Client: The target is an N-acetyltransferase domain-containing protein from Bacillales: MVWQEKSLQPVEDLTLRQAEVDDLDMRIRLSVEAFGMSREDAQSMERSFEKEGNTNMLMIDVNGQTVGKIRVSQKDGQAWIYGFSILPEHQGKGIGRNVLRRVIKDQSSVGHSVHLEVETKNDHALGLYKAVGFQIVHSQDYYLYRL

The starting nanobody, numbered sequentially, is: QVQLVESGGGLVQAGDSLRLSCAASGRTISEKTMGWFRQALGKEREFVAVIMGHTGETYYTDSVKGRFTISRDNAKNTVYLQMNSLKPEDTAVYYCARIADILGSDTGSGKGLFYWGQGTQVTVSS

The predicted pose of the binder on its target:
């Protein structure tokens, strides 16, 4: 199997945009459907992020349709990815990989290293992240990655 | 896997303070996203507070903002919830949670994993 041999098709009209008040319902839906939270927990948590100004939350638009979200939190020259979610019906289309590469490009342009956690037993994901240029910096059931 | 044990609950009067502890074992919770949730009798569980992993950002539900503080002590592998100016509406079972982001292969979507404690009762009388 050649997970890395399939060239990543460009995702047409992919946009990362600042989350706005009108995005709250979609963020709740994403947390439930893609991230696996209970509806009650998702509602409460997303509302708390919204009230804090939510400047680190980006919406993922493909061809003018919102399909996902990603939180990129920055501290001390590091950008940490949290709550990365794509609607199930839009998964498996390379959207997530393209979003990740866009975030890496944007953060690298301002000198930030990019970090995420991934489950260590997922061999396919490990191959993909290494191909993007992530290096393993810690292993405890999850990898911490940086560029 | 991480095991979480909450403690510090009890019966208190309105206006009192109480500090909940969540001791973790089996895994370190240093630089991990941790949260507090609560469930009042006959209600759905609700988010109370979260402390984000490496960045340490904290977020609170509106009803507790300014009264409750989430913190952690990495040396003790423990997360705390300091609850000040308690109200009868704060009466609930309080749960500690480890919130793990898992970024799935080729889907680009992270899957949330919640590791829950067993809960500790807080009762606030008027």
């Amino acid at each position: 199997m050649v997970w890395q041999e399939k060239s990543l098709q460009p995702v047409e009209d992919l946009t990362l945009r600042q989350a706005e008040v009108d995005d709250l319902d979609m963020r709740i839906r994403l947390s439930v459907e893609a991230f696996g939270m209970s509806r009650e927990d998702a509602q409460s948590m997303e509302r708390s992020f919204e009230k804090e100004g939510n400047t680190n939350m980006l919406m993922i638009d493909v061809n003018g349709q919102t399909v996902g979200k990603i939180r990129v939190s920055q501290k001390d020259g590091q950008a940490w990815i949290y709550g990365f979610s794509i609607l199930p019906e839009h998964q498996g289309k390379g959207i997530g990989r393209n979003v990740l590469r866009r975030v890496i490009k944007d953060q690298s342009s301002v000198g930030h290293s990019v970090h995420l956690e991934v489950e260590t037993k997922n061999d396919h994901a490990l191959g993909l992240y290494k191909a993007v240029g992530f290096q393993i910096v810690h292993s405890q059931d999850y990898y911490l990655y940086r560029l | 896997q991480v095991q979480l044990v909450e403690s510090g609950g009890g019966l208190v009067q309105a206006g009192d303070s109480l500090r909940l502890s969540c001791a973790a074992s089996g895994r370190t919770i240093s630089e991990k996203t941790m949260g507090w949730f609560r469930q009042a009798l006959g209600k759905e569980r609700e988010f109370v507070a979260v402390i984000m992993g490496h960045t340490g950002e904290t977020y609170y539900t509106d009803s507790v903002k300014g009264r409750f503080t989430i913190s952690r002590d990495n040396a003790k592998n423990t997360v705390y919830l300091q609850m000040n100016s308690l109200k009868p509406e704060d009466t609930a079972v309080y749960y500690c949670a480890r919130i793990a982001d898992i970024l799935g292969s080729d889907t680009g979507s992270g899957k949330g994993l919640f590791y829950w404690g067993q809960g500790t009762q807080v009762t606030v009388s008027s």

Consultant: Every structure and binding outcome here is computed, not measured.

Client: What's the verdict on phenylalanine in place of binder Asp101, which touches target Phe35 and Tyr82 and hydrogen-bonds to Gly83's backbone?

Consultant: Neutral: predicted binding is unchanged, so the starting design remains our template. The ring meets those three residues and target Met45, perhaps offsetting the lost hydrogen bond.

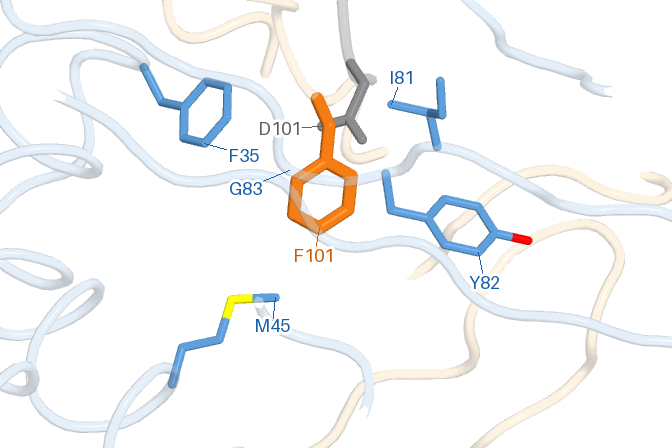
Phenylalanine (orange) in place of Asp101 (gray), with target Phe35, Met45 and Tyr82 (blue). The close-ups each come from a single predicted structure, whose polar contacts are dashed; the text follows the consensus of the predictions, so the two can differ.

Client: Binder Gly104 grazes target Ala125 and Tyr129; Gly112 bonds backbone to backbone with target Phe35. Would phenylalanine in place of Gly104 and arginine in place of Gly112 raise or lower binding?

Consultant: Raise it, the predictions say; this becomes the template. Phe104 meets target Phe84 and Ser85, while Arg112 keeps the backbone bond and lies against target Phe35 and Met37. Either may fill space that glycine leaves empty.

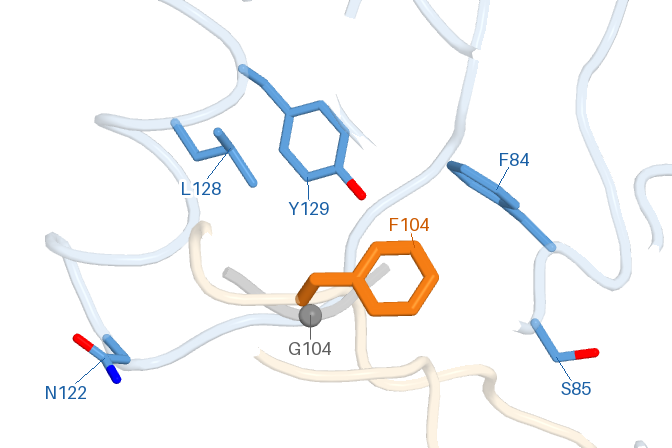
Phenylalanine in place of Gly104, with target Phe84 and Ser85.

Client: Binder Glu57 hydrogen-bonds to target Asn56 and Ser73 and salt-bridges Arg71. With aspartate in place of Glu57 and methionine in place of that Arg112, is binding kept, gained or lost?

Consultant: Expect some loss. Asp57 seems too short for those bonds, and Met112 keeps its packing but loses the backbone bond. Either could be responsible.

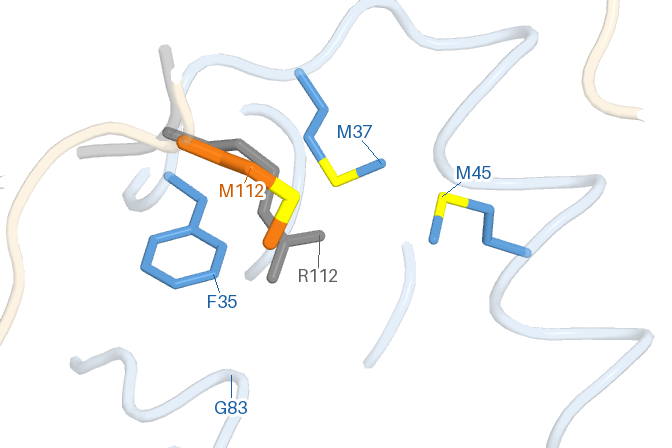
Methionine in place of Arg112, with target Phe35 and Met37.

Client: Binder Thr55 touches target Ser73, Lys75 and Trp80; Asp101 engages target Phe35 and Gly83. Do aspartate in place of Thr55 and proline in place of Asp101 undermine the template?

Consultant: Yes, modelled binding weakens. Asp55 bonds to target Ser73 but leaves Trp80, and Pro101 meets target Glu117 and Tyr142. The nanobody shifts, possibly because proline reshapes CDR3.

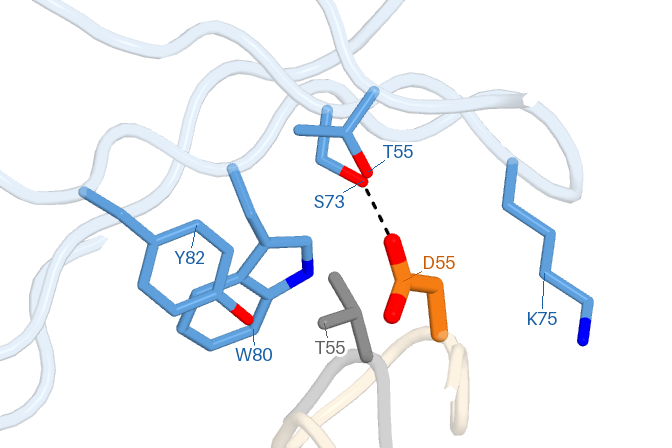
Aspartate in place of Thr55, with target Ser73, Lys75 and Trp80.

Client: What's the verdict on threonine in place of binder Ser109, which hydrogen-bonds to target Gln91?

Consultant: Neutral for predicted binding, so the template stands. Thr109 only brushes that glutamine, suggesting those bonds matter little.

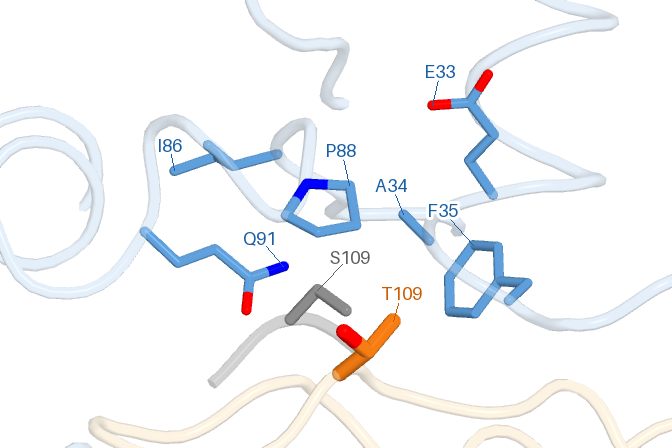
Threonine in place of Ser109, with target Ala34 and Gln91.

Client: Would glutamate in place of binder Ile102, which skims target Glu119, raise or lower binding?

Consultant: A rise is predicted, and the mutation is kept. Glu102 has no lasting partner, but binder Phe104 gains target Gln91, and binder Ser109 bonds to target Ala34's backbone. The benefit may be indirect, through loop positioning.

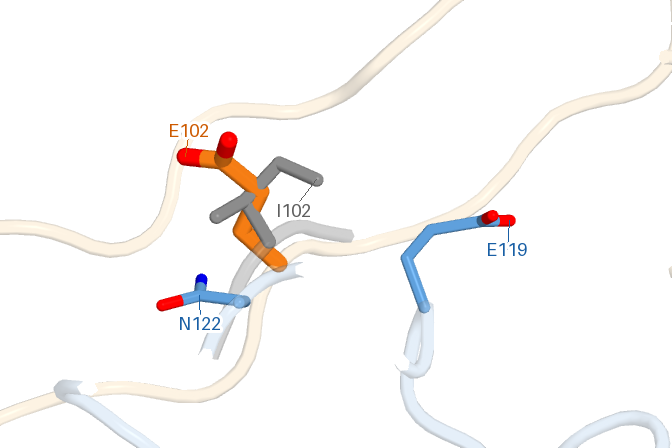
Glutamate in place of Ile102, with target Glu119 and Asn122.

Client: Binder Leu113 and Tyr115 graze target Glu119, the tyrosine also target Lys121. With phenylalanine in place of Leu113 and arginine in place of Tyr115, is binding kept, gained or lost?

Consultant: Some is lost in the model. Phe113 rests against target Glu119, but Arg115 approaches target Lys121, where like charges may repel.

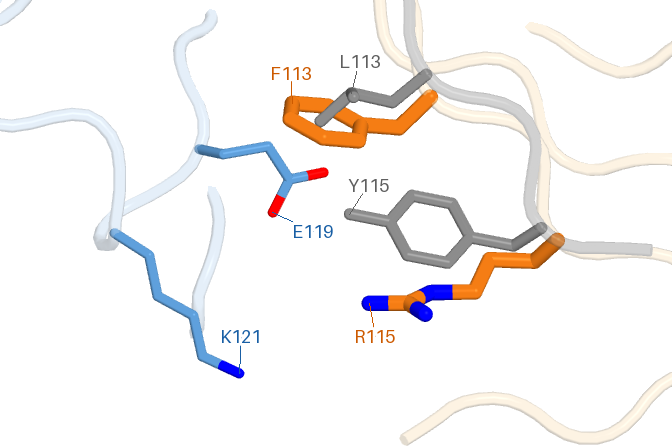
Arginine in place of Tyr115 and phenylalanine in place of Leu113, with target Glu119 and Lys121.

Client: Binder Arg98 salt-bridges target Glu117 and Glu119, and binder Ala100 touches the latter. Does tyrosine in place of both Arg98 and Ala100 undermine the template?

Consultant: Yes, predicted binding falls sharply. Tyr98 loses both bridges, while Tyr100 presses against target Glu117, Val118 and Glu119. Lost charge pairing or added bulk could explain it.

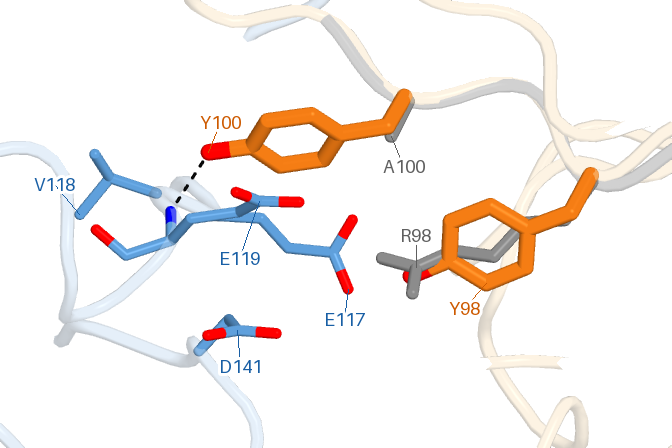
Tyrosines in place of Ala100 and Arg98, with target Glu117, Val118 and Glu119.

Client: What's the verdict on valine in place of binder Leu103, which contacts target Val118, Ala125 and Tyr129?

Consultant: Neutral: computed binding holds, and the template stays. Valine keeps those contacts and adds target Thr120 and a backbone bond with Glu119, so leucine's length seems unnecessary.

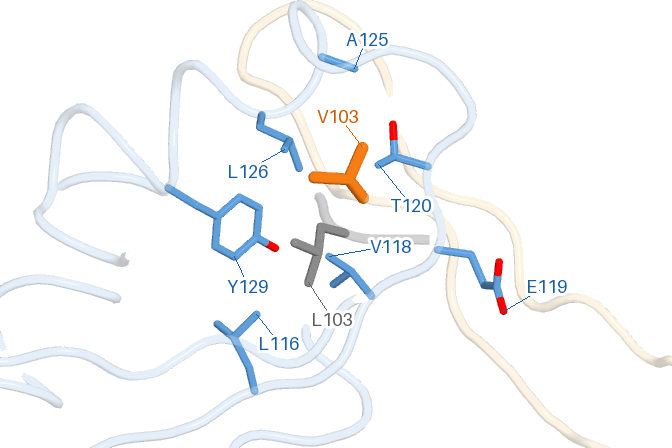
Valine in place of Leu103, with target Val118, Ala125 and Tyr129.

Client: Binder Phe114 rests on target Met37; Tyr115 skims target Glu119 and Lys121. Would methionine in place of Phe114 and phenylalanine in place of Tyr115 raise or lower binding?

Consultant: Lower it, by prediction. Neither replacement holds a stable contact, so the ring at 114, the hydroxyl at 115, or both may matter.

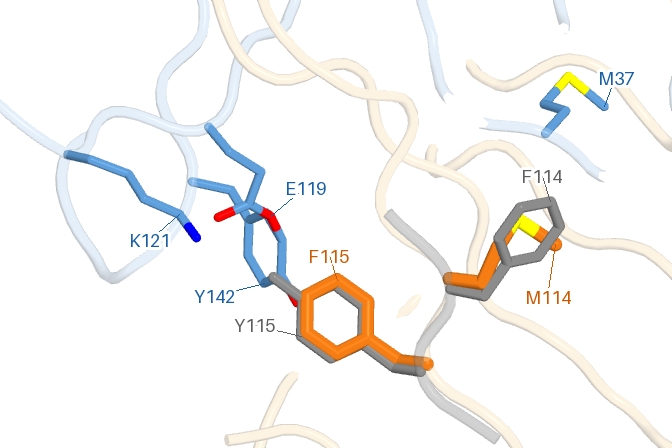
Phenylalanine in place of Tyr115 and methionine in place of Phe114, with target Met37 and Glu119.

Client: Binder Glu57 engages target Arg71 and Ser73, and Phe114 meets target Met37. With aspartate in place of Glu57 and tyrosine in place of Phe114, is binding kept, gained or lost?

Consultant: A loss is expected. Asp57 scarcely reaches target Arg71, and Tyr114 loosens from target Met37. Aspartate again looks too short, though neither variant isolates it.

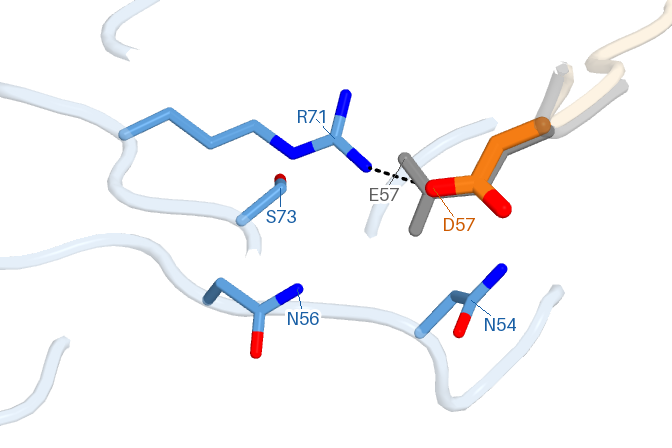
Aspartate in place of Glu57, with target Arg71 and Ser73.

Client: Binder Tyr59 touches target Ser48, Phe49 and Arg71, hydrogen-bonding to Asn54 and Arg71; Leu103 contacts target Val118, Ala125 and Tyr129. Do isoleucine in place of Tyr59 and alanine in place of Leu103 undermine the template?

Consultant: No, predicted binding improves, and both carry forward. Ile59 sits against target Phe49 and Glu52; Ala103 retains target Val118 and pairs backbones with Glu119. Smaller side chains may allow closer seating, but their contributions can't be separated.

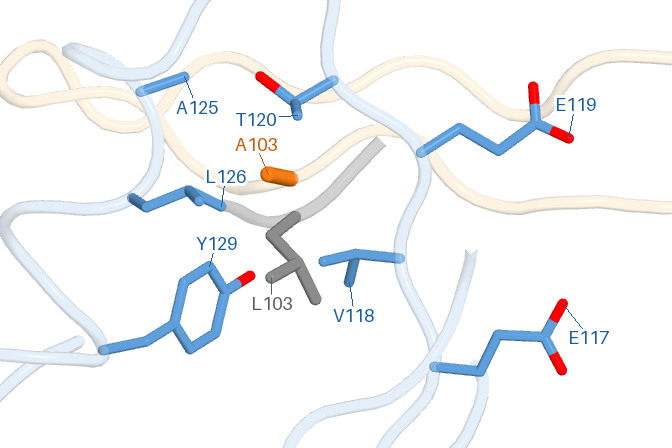
Alanine in place of Leu103, with target Val118 and Glu119.

Client: Binder Phe104 now nestles against target Phe84, Ile86 and Leu128, and Phe114 against target Met37 and Met45. What's the verdict on valine in place of Phe104 and isoleucine in place of Phe114?

Consultant: Unfavourable, with far weaker predicted binding. Val104 only grazes its neighbours, and Ile114 loses target Met45. These hydrophobic patches probably need the larger rings.

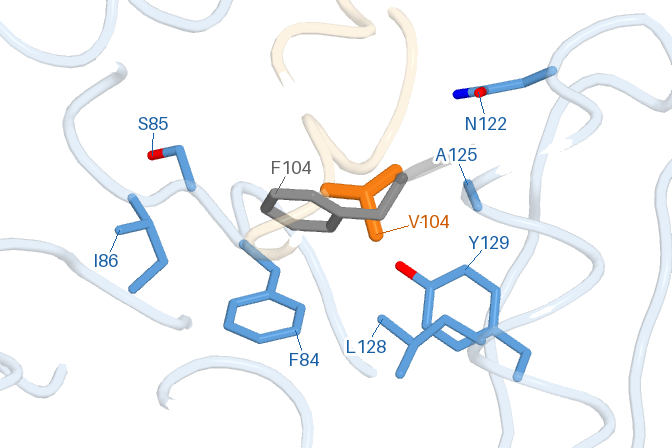
Valine in place of Phe104, with target Phe84, Ile86 and Leu128.

Client: Binder Ala103 engages target Val118 and Glu119; Arg112 engages target Phe35 and Met37. Would isoleucine in place of Ala103 and leucine in place of Arg112 raise or lower binding?

Consultant: Lower it greatly, in the model. Leu112 preserves arginine's contacts, and Ile103 adds target Thr120, Ala125, Leu126 and Tyr129. Binder Asp101 and Phe114 lose some packing, but the contacts don't readily explain so large a drop.

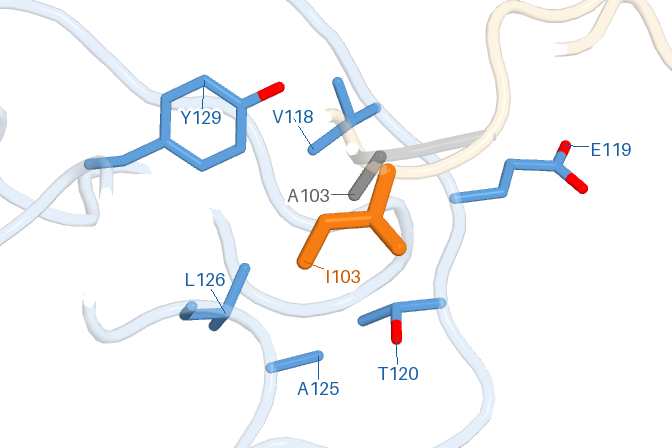
Isoleucine in place of Ala103, with target Val118, Leu126 and Tyr129.

Client: With tryptophan in place of binder Phe114, which touches target Met37 and Met45, is binding kept, gained or lost?

Consultant: A large loss is predicted. Trp114 bonds to target Phe35's backbone but leaves Met45, the nanobody moves, and binder Arg98 loses both salt bridges. The bigger ring probably doesn't fit.

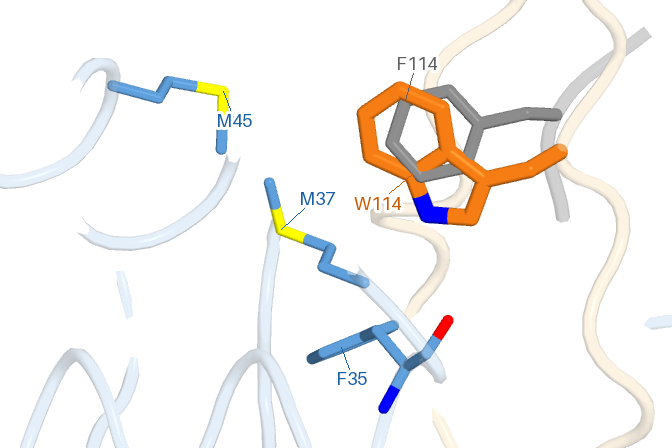
Tryptophan in place of Phe114, with target Phe35, Met37 and Met45.

Client: Does isoleucine in place of binder Arg98, the partner of target Glu117 and Glu119, undermine the template?

Consultant: No, modelled binding keeps pace, though the template stays. Ile98 has no firm contact, but binder Arg27 pairs with target Glu119, perhaps compensating. The double-tyrosine result may therefore reflect bulk more than lost charge.

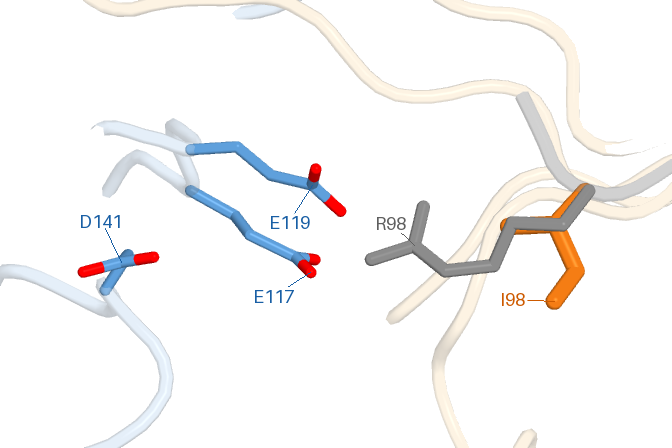
Isoleucine in place of Arg98, with target Glu117 and Glu119.

Client: What's the verdict on glycine in place of Ala103, beside target Val118 and Glu119, and leucine in place of Arg112, beside target Phe35 and Met37?

Consultant: Neutral in the predictions; neither is adopted. Gly103 loses its backbone bond, while Leu112 keeps arginine's contacts. This variant differs from the earlier Leu112 one only at 103, implicating isoleucine there, perhaps through crowding.

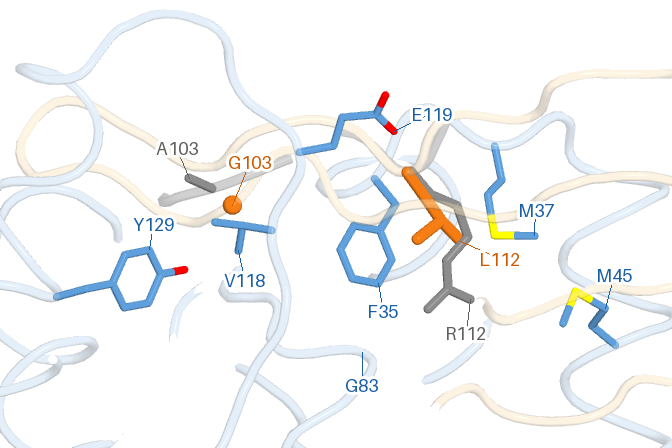
Leucine in place of Arg112 and glycine in place of Ala103, with target Phe35, Met37 and Val118.

Client: Binder Arg98 bridges target Glu117 and Glu119, and binder Leu113 touches the latter. Would histidine in place of Arg98 and asparagine in place of Leu113 raise or lower binding?

Consultant: Neither, by prediction, so the template stands. His98 loses the bridges, while Asn113 hydrogen-bonds to target Glu119, possibly making up the difference.

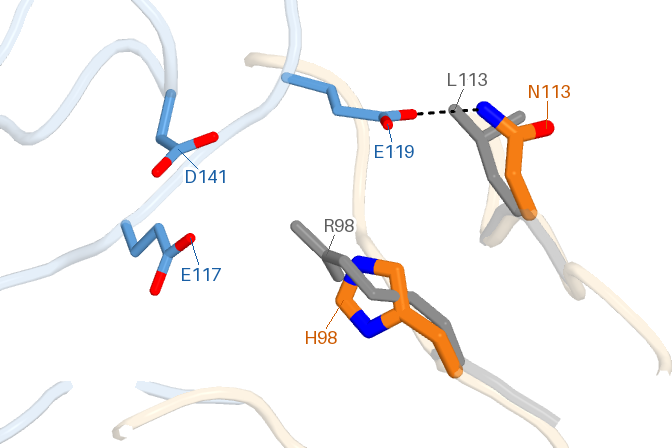
Histidine in place of Arg98 and asparagine in place of Leu113, with target Glu117 and Glu119.

Client: Which design is best overall?

Consultant: The one carrying Ile59, Glu102, Ala103, Phe104 and Arg112, with a confidently modelled interface and far better predicted binding than the start: QVQLVESGGGLVQAGDSLRLSCAASGRTISEKTMGWFRQALGKEREFVAVIMGHTGETIYTDSVKGRFTISRDNAKNTVYLQMNSLKPEDTAVYYCARIADEAFSDTGSGKRLFYWGQGTQVTVSS

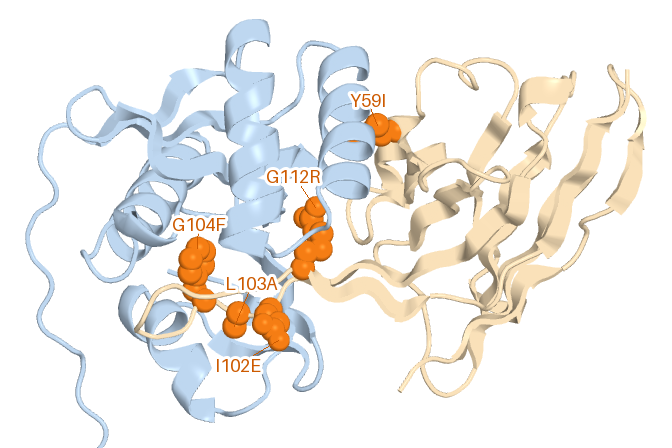
The final complex, with the target pale blue, the binder pale orange and mutated side chains as orange spheres.

Client: What does this target want from a binder?

Consultant: The predictions favour two phenylalanines in CDR3: at 104 against target Phe84, Ile86 and Leu128, and at 114 against target Met37 and Met45. They also favour glutamate at 57, long enough to reach target Arg71, and glutamate over isoleucine at 102. Paired mutations support, less certainly, isoleucine at 59 against target Phe49, a small residue at 103 beside target Val118, and a side chain at 112 that covers target Phe35 and Met37 while preserving the backbone bond. Binder Arg98's salt bridges appear replaceable.

In the binder, the predictions argue against tryptophan at 114 and isoleucine at 103 and, more tentatively, against bulk at 100, proline at 101 and positive charge at 115. Extra contacts alone don't ensure better predicted binding.